Designing a minibinder against a winged helix-turn-helix regulator

The surface to be covered is mostly helical, with aromatic and aliphatic side chains interspersed among charged and polar ones. It belongs to a winged helix-turn-helix transcriptional regulator from Eubacteriales, and the binder is a 93-residue protein with three helices.

Target sequence: MKNNFWNMLKEVESAYNFHRRKVMNKYSLSAIEVDVMLFLANNGGLNTAADIVSVRKISKSHVSLATDELYKKGYICKKVDSANRKRICLFITPKADEIVRYGQEQQEEFMKKIGDGFSEDEKRQFFDSFDRIIDNVRRFYNVKPKESTD

Starting binder sequence: HHHHDEDDEELEEIVELLEEQFAAFIIFVLAMGPGSERAQRAYERAQDLIEALIDYVEEHMDDEDAEEALETLEKMLSVLQMFMFIFIPKHHD

Co-folded model of the target and the binder:
């Protein structure tokens, strides 16, 4: 029982890292540089360093170092938001188009392999079961989510 | 020092329950694919619960008893955060 699920998670993580490493090696990027580029490419309305930190809970210093390196490499640019002059938005440059396309292909290939053979009903039933576990934990053990209403 | 109170045992059972289900949770969220609103919502709920449990452990358990639970919860949160970079569904305009 113990460590069986962590071994499964480590295998899933290793499987994703296999695909991410292909991008890292082909274009000489760090793991977090790849992650930042693909975040920006996949999330059209979320494009500031603060958005990346907020959504991903990754340290501000790691995000800052990665964006600075990507900027130096010419793969992202920075623009002041016309509606808010204190907001600096990050954008993928055309120089990075091939990297983004290849990275997105690797993400899609990973997800196809992980999801192979599951029906929509199987997926739905699992999430319903997991939601019930969360609800029981909150109800019976008086654990409340820490949640901002902002 | 040897004491068990009801809150410490209850919390350990909660963390064990989540630990048992967490790998399957990650696998099925990944199986939904990119752009799934259901997967996004499931990640948010799990992250919120794990963060609440971390706060609860820090406030209510002795440092010695809390160390293993916090290590487990922090590992779960780290794994969730890594996969959220991959799978945030696009559902903003």
């Amino acid at each position: 029982m113990k460590n069986n699920f962590w071994n499964m998670l480590k295998e899933v993580e290793s499987a994703y890292n296999f695909h991410r490493r292909k991008v890292m090696n082909k274009y000489s990027l760090s793991a977090i540089e790849v992650d930042v580029m693909l975040f920006l490419a996949n999330n059209g309305g979320l494009n500031t360093a603060a958005d990346i930190v907020s959504v991903r809970k990754i340290s501000k210093s790691h995000v800052s170092l990665a964006t600075d390196e990507l900027y130096k490499k010419g793969y992202i640019c920075k623009k002041v938001d016309s509606a808010n002059r204190k907001r600096i938005c990050l954008f993928i440059t055309p120089k990075a188009d091939e990297i983004v396309r290849y990275g997105q292909e690797q993400q899609e290939e990973f997800m196809k392999k992980i999801g192979d053979g599951f029906s929509e009903d199987e997926k739905r039933q699992f999430f319903d079961s997991f939601d019930r576990i969360i609800d029981n934990v909150r109800r019976f053990y008086n654990v409340k989510p820490k949640e901002s209403t902002d | 020092h040897h004491h068990h109170d009801e809150d410490d045992e209850e919390l350990e059972e909660i963390v064990e329950l989540l630990e048992e289900q967490f790998a399957a949770f990650i696998i099925f969220v990944l199986a939904m694919g990119p752009g799934s609103e259901r997967a996004q919502r499931a990640y948010e709920r799990a992250q919120d619960l794990i963060e609440a449990l971390i706060d609860y452990v820090e406030e209510h358990m002795d440092d010695e008893d809390a160390e293993e639970a916090l290590e487990t919860l922090e590992k779960m949160l780290s794994v969730l955060q890594m996969f959220m970079f991959i799978f945030i569904p696009k559902h903003h305009d």

Nothing here is measured in a laboratory; every structure and every effect is a computed prediction. Each variant is compared with the parent sequence, meaning the best design so far. Target residues are always labeled as such, and all others belong to the binder.

1. R38L in helix 2, with V79I and F83I in helix 3, is predicted to be tolerated, making little difference. Neither the starting design nor the variant can be placed reliably on the target, so there are no contacts to interpret. The parent sequence stays.

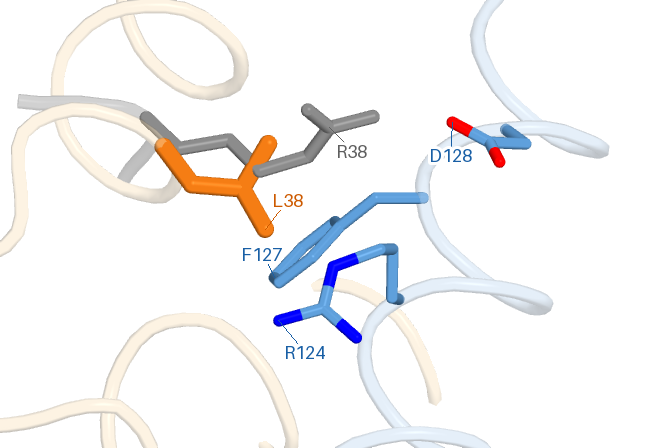
R38L is shown with the old side chain in gray, the new one in orange, and target R124, F127 and D128 in blue. Here and below, any dashes link polar atoms that lie close in one sampled model; the text counts only contacts that most of the models share.

2. D48E in helix 2, with Q81R and F87P in helix 3, is disfavored by the calculation. Proline may disturb the end of the helix, but the binding arrangement remains uncertain and offers no explanation. None of the replacements is kept.

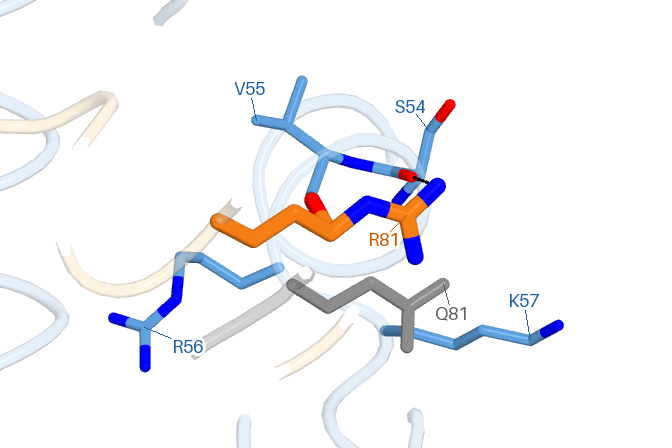
Q81R is shown with target S54, V55, R56 and K57.

3. With E20I in helix 1 and R45E and D48V in helix 2, predicted affinity decreases. Two acids become hydrophobic and one charge is reversed, but without a dependable placement the loss cannot be traced to contacts. The starting design remains the parent sequence.

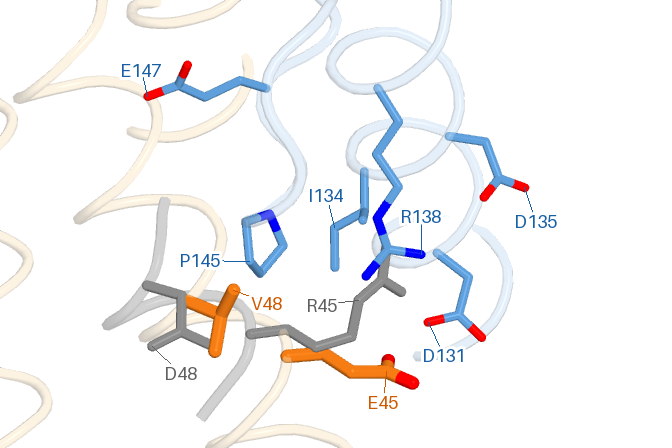
R45E and D48V appear with target D131, I134, D135, R138, P145 and E147.

4. Q21N, A42S and F87M, one in each helix, are predicted to be advantageous. The binder now has a credible position: N21 rests against target F130, while S42 meets target F127 and hydrogen bonds to target D131. M87 only grazes target M111. Short polar side chains may fit well beside these rings, though no single replacement can take the credit. All three are carried forward.

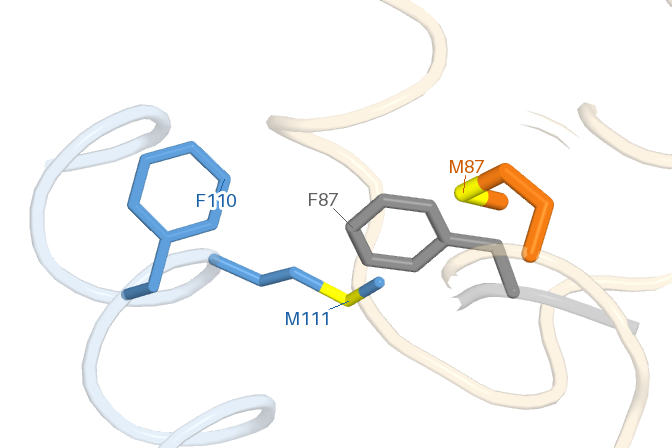
F87M is drawn with target F110 and M111.

5. L30S, L53R and M76Y, again one per helix, are predicted to be severely damaging. In the parent sequence, L30 contacts target F110, L53 target V143, and M76 target W6. The variant has no reliable placement, plausibly because polarity, charge and bulk disrupt these hydrophobic contacts. It is dropped.

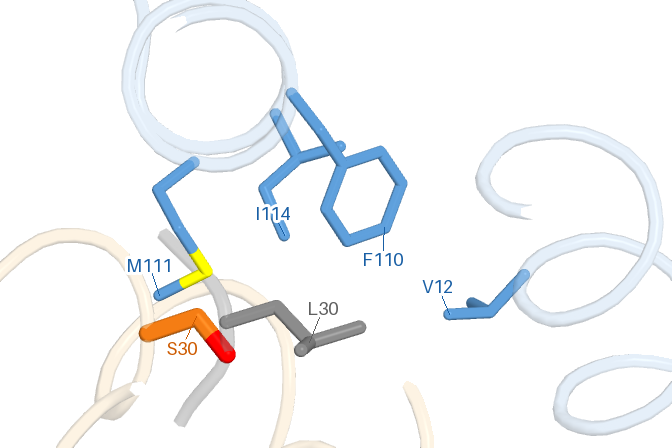
L30S is shown with target V12, F110, M111 and I114.

6. F25L in helix 1 and S78F in helix 3 increase predicted affinity. L25 keeps target F126 and F130 but gives up target F127, and F78 reaches target R56 as well as K57. Elsewhere, F22, I27 and A46 gain contacts with target F5, M8 and F130, respectively, while M76 leaves target W6. The smaller leucine may let the helices settle closer. Both replacements are kept.

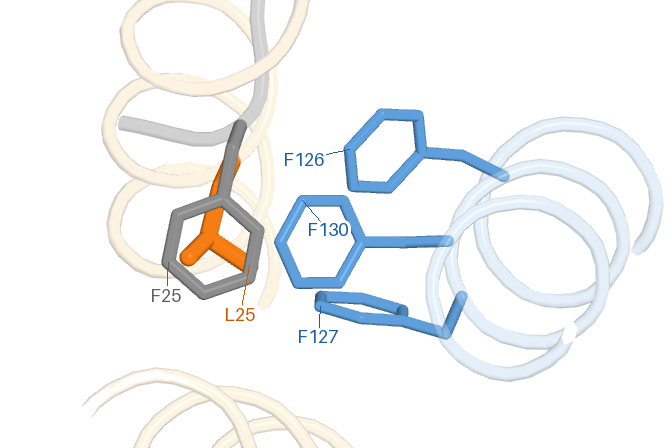
F25L appears with target F126, F127 and F130.

7. A39V in helix 2, with F85Y and M87I in helix 3, is expected to give a much weaker binder. V39 still meets target F127, Y85 adds target F39, and I87 adds target F110, so the local contacts do not explain the loss. However, F22 loses target F5, and A23 and I27 lose target M8, suggesting that helix 1 shifts. The parent sequence stands.

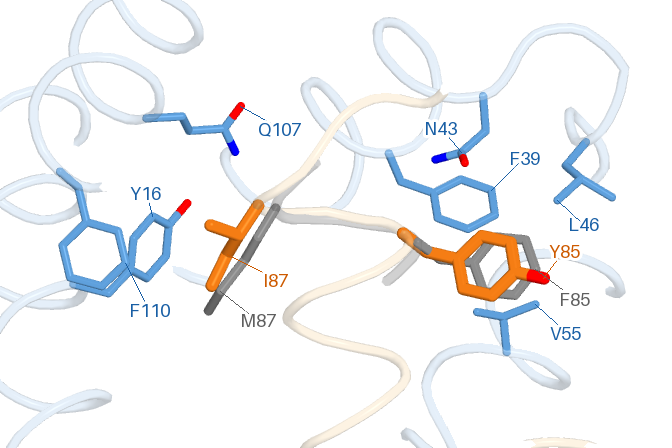
F85Y and M87I are shown with target Y16, F39, N43, L46, V55, Q107 and F110.

8. I27T and F28M, neighbors in helix 1, are strongly disfavored by the calculation. Beforehand, I27 lies against target M8 and V12, and F28 nestles among target F118, K123, F126 and F127. Afterward, the binder's position is uncertain. Adding a hydroxyl and removing a ring probably suits this greasy patch poorly, and neither replacement is kept.

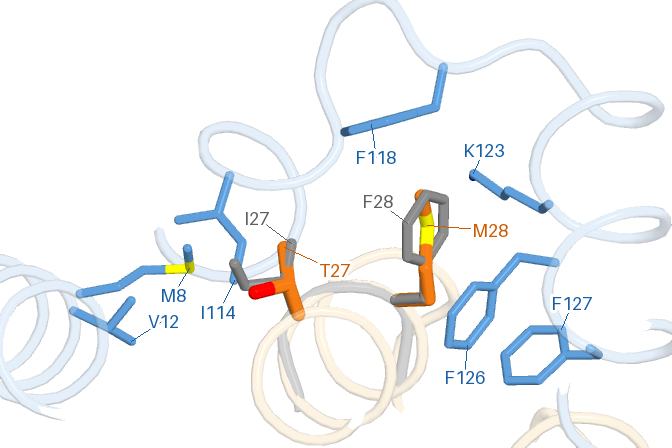
I27T and F28M are drawn with target M8, V12, I114, F118, K123, F126 and F127.

9. With I14A and M32D in helix 1 and F85H in helix 3, predicted affinity increases. A14 keeps target Y141 but loses target V137. D32 turns methionine's contact with target K123 into a salt bridge, despite the nearby negative charge of target E120. H85 trades packing against target N43, L46 and V55 for target F39, retaining the backbone hydrogen bond to target N43. Polar side chains may suit these partly polar sites. The variant becomes the parent sequence.

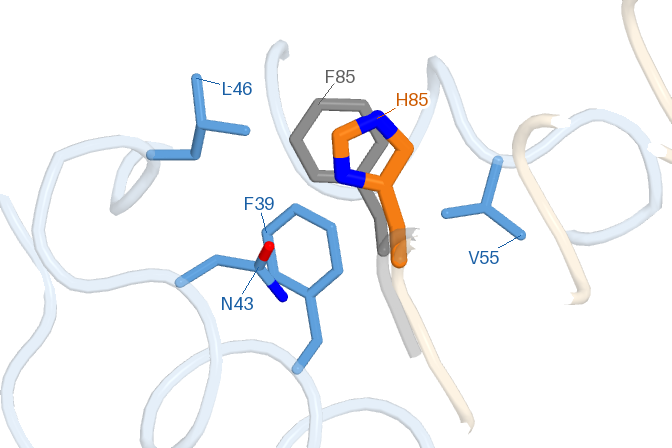
F85H is shown with target F39, N43, L46 and V55.

10. L17F in helix 1, with R41Q and L49F in helix 2, is predicted to be highly damaging. Position 17 moves from target I133 to target V137, Q41 loses arginine's salt bridge to target D131, and F49 retains target I134, V137, R138 and V143. The lost charge pair or crowding by the rings could be responsible. The variant is set aside.

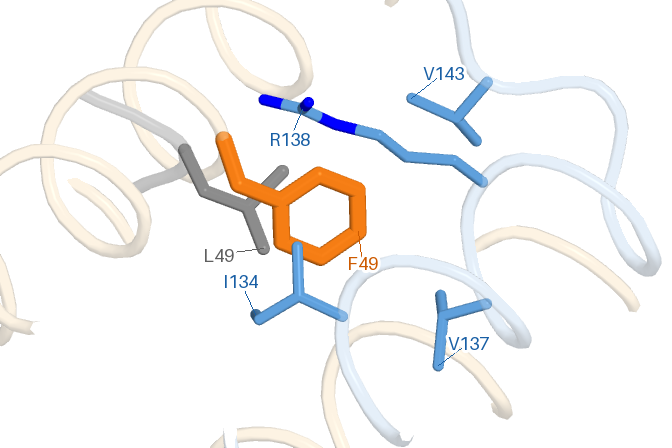
L49F appears with target I134, V137, R138 and V143.

11. The variant carrying F28M and L30V in helix 1 and Q81R in helix 3 is expected to be a weaker binder. M28 keeps phenylalanine's partners and V30 keeps target F110, M111 and I114, though both may fill the space less well. Q81 only brushes target S54 and R56, whereas R81 brings a potentially repulsive charge near target K57. The parent sequence is unchanged.

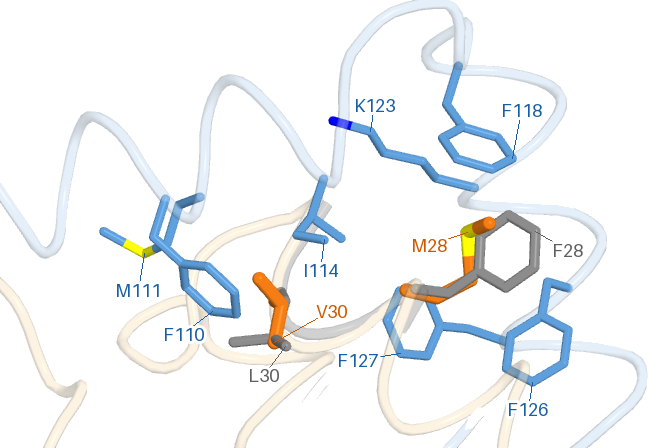
F28M and L30V are shown with target F110, M111, I114, F118, K123, F126 and F127.

12. I26R in helix 1, D48Y in helix 2 and H92Q in the tail decrease predicted affinity sharply. In the parent sequence, I26 sits against target L9, D48 scarcely reaches target R138, and H92 has no consistent partner. The variant cannot be positioned with confidence and is discarded. A charge introduced at the hydrophobic I26 contact is the likeliest cause, though it is not tested alone.

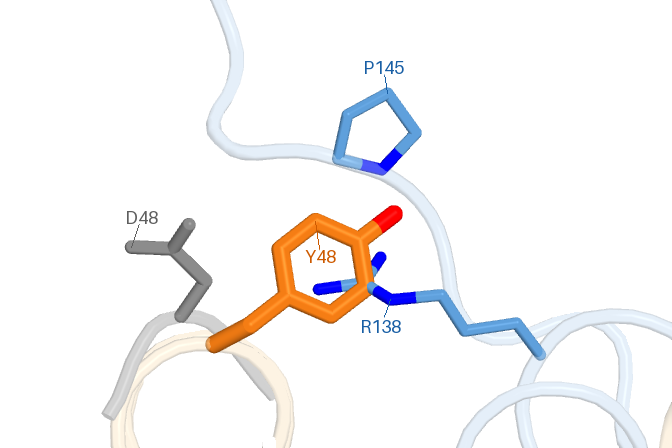
D48Y is shown with target R138 and P145, with the variant superimposed on the parent sequence's pose.

13. A52D in helix 2 and I86T in helix 3 are favored by the calculation. Where alanine only skims target V143 and K144, D52 forms a salt bridge with target R138 and touches target P145. T86 exchanges a backbone hydrogen bond to target N42 for bonds to target Y16 and Q107, and contacts target F39 and R56. Better polar pairing may explain the gain, and both are carried forward.

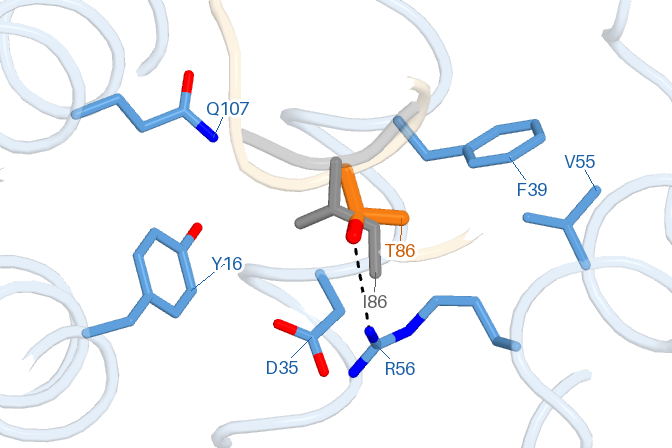
I86T is drawn with target Y16, D35, F39, V55, R56 and Q107.

14. L25A in helix 1 and R38A in helix 2 are predicted to be very damaging. L25 covers target F126 and F130, while R38 pairs with target E120 and lies along target K123 and F127. Alanine is probably too short for either role, and no trustworthy placement remains. The tolerance of R38L in variant 1 says little here, since that parent sequence lacks a defined interface. L25 and R38 stay.

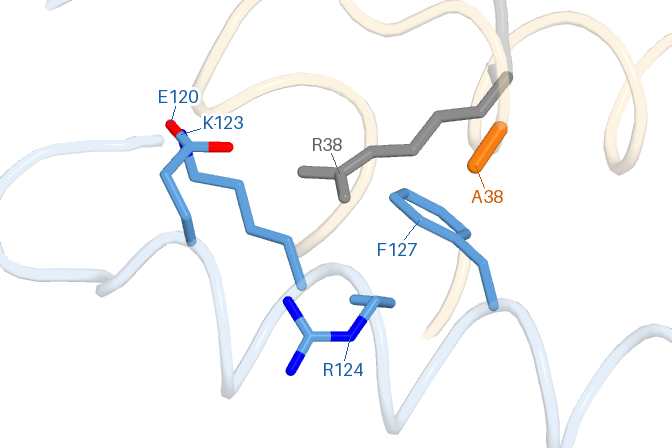
R38A appears with target E120, K123, R124 and F127.

15. With F83G in helix 3 and I88P and H91V in the tail, predicted affinity decreases. Glycine gives up the contact with target V12, and valine loses histidine's hydrogen bond to target E108. P88 keeps target M111 and adds target N42 and Q107, apparently without compensating. Glycine may also loosen the helix. None is adopted.

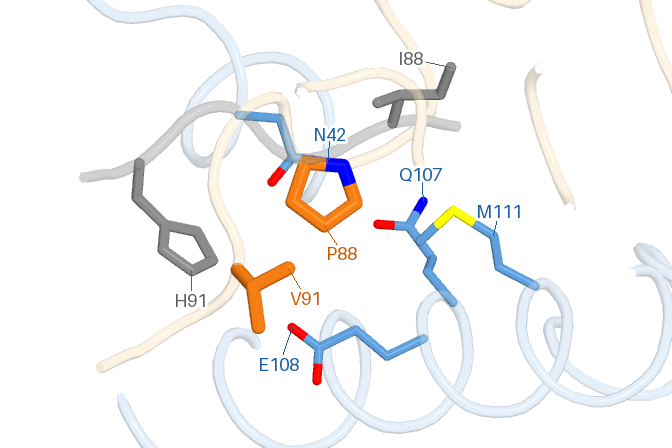
I88P and H91V are shown with target N42, Q107, E108 and M111, with the old binder superimposed on the new pose.

16. E19R in helix 1, M82Y in helix 3 and K90N in the tail are predicted to be advantageous. R19 loses glutamate's hydrogen bond to target W6 and only just reaches target K2 and F5. Y82 keeps target R56, adds target K57 and hydrogen bonds to target E13. N90 preserves the contacts with target N42 and adds a hydrogen bond to its backbone. The new bonds plausibly outweigh the lost one, and all three replacements are kept.

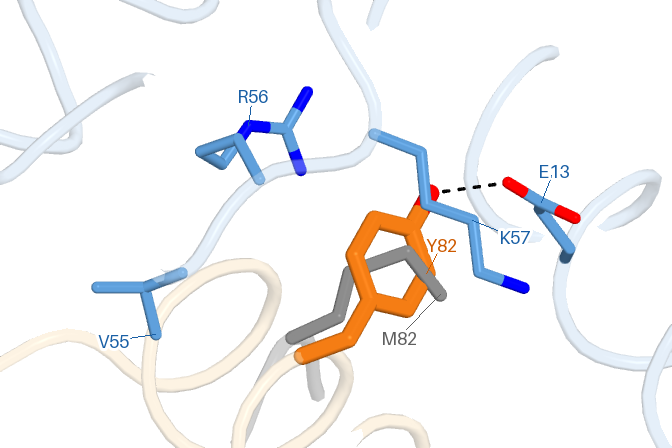
M82Y is drawn with target E13, V55, R56 and K57.

Variant 16 is the best design overall, with a confidently modelled interface and a predicted affinity far above that of the start. It carries I14A, E19R, Q21N, F25L, M32D, A42S, A52D, S78F, M82Y, F85H, I86T, F87M and K90N.

Final binder sequence: HHHHDEDDEELEEAVELLRENFAALIIFVLADGPGSERAQRSYERAQDLIEDLIDYVEEHMDDEDAEEALETLEKMLFVLQYFMHTMIPNHHD

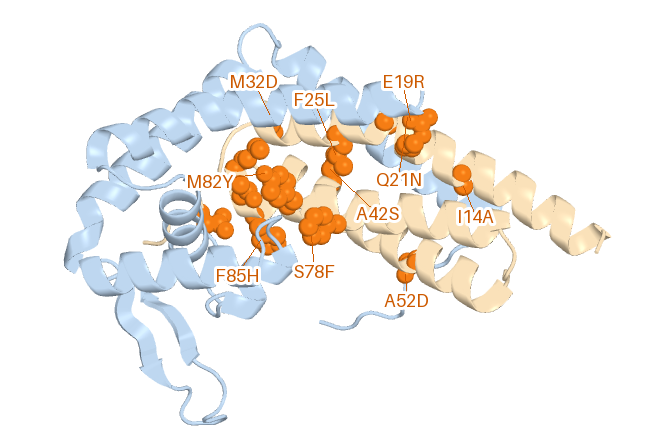
The whole final complex shows the target in pale blue and the binder in pale orange, with side chains that differ from the start as orange spheres.

Because replacements always come in groups, the preferences at single positions are inferences. The predictions favor a hydrophobic face on helix 1: L25 and F28 against the aromatic cluster of target F118, F126, F127 and F130, I26 and I27 against target L9 and M8, and L30 against target F110 and I114. L17, L49 and F83 extend the nonpolar contact. Fit seems to matter more than size, since favored variants put smaller residues at positions 14, 21 and 25.

Around that core, the predictions favor complementary charges on helix 2, with R38 facing target E120, R41 facing target D131, and D52 facing target R138. Toward the binder's C-terminus they favor side chains that can hydrogen bond: Y82, H85, T86, N90 and H91, partnered with target E13, N43, R56, N42 and E108, respectively.

The calculation disfavors variants that put polar or charged residues at positions 26, 27 or 30, replace F28 with methionine, cut L25 and R38 to alanine, or strip F83 to glycine. It also disfavors rings at positions 17 and 49 combined with the loss of R41, and both variants with arginine at position 81, which can lie near target K57.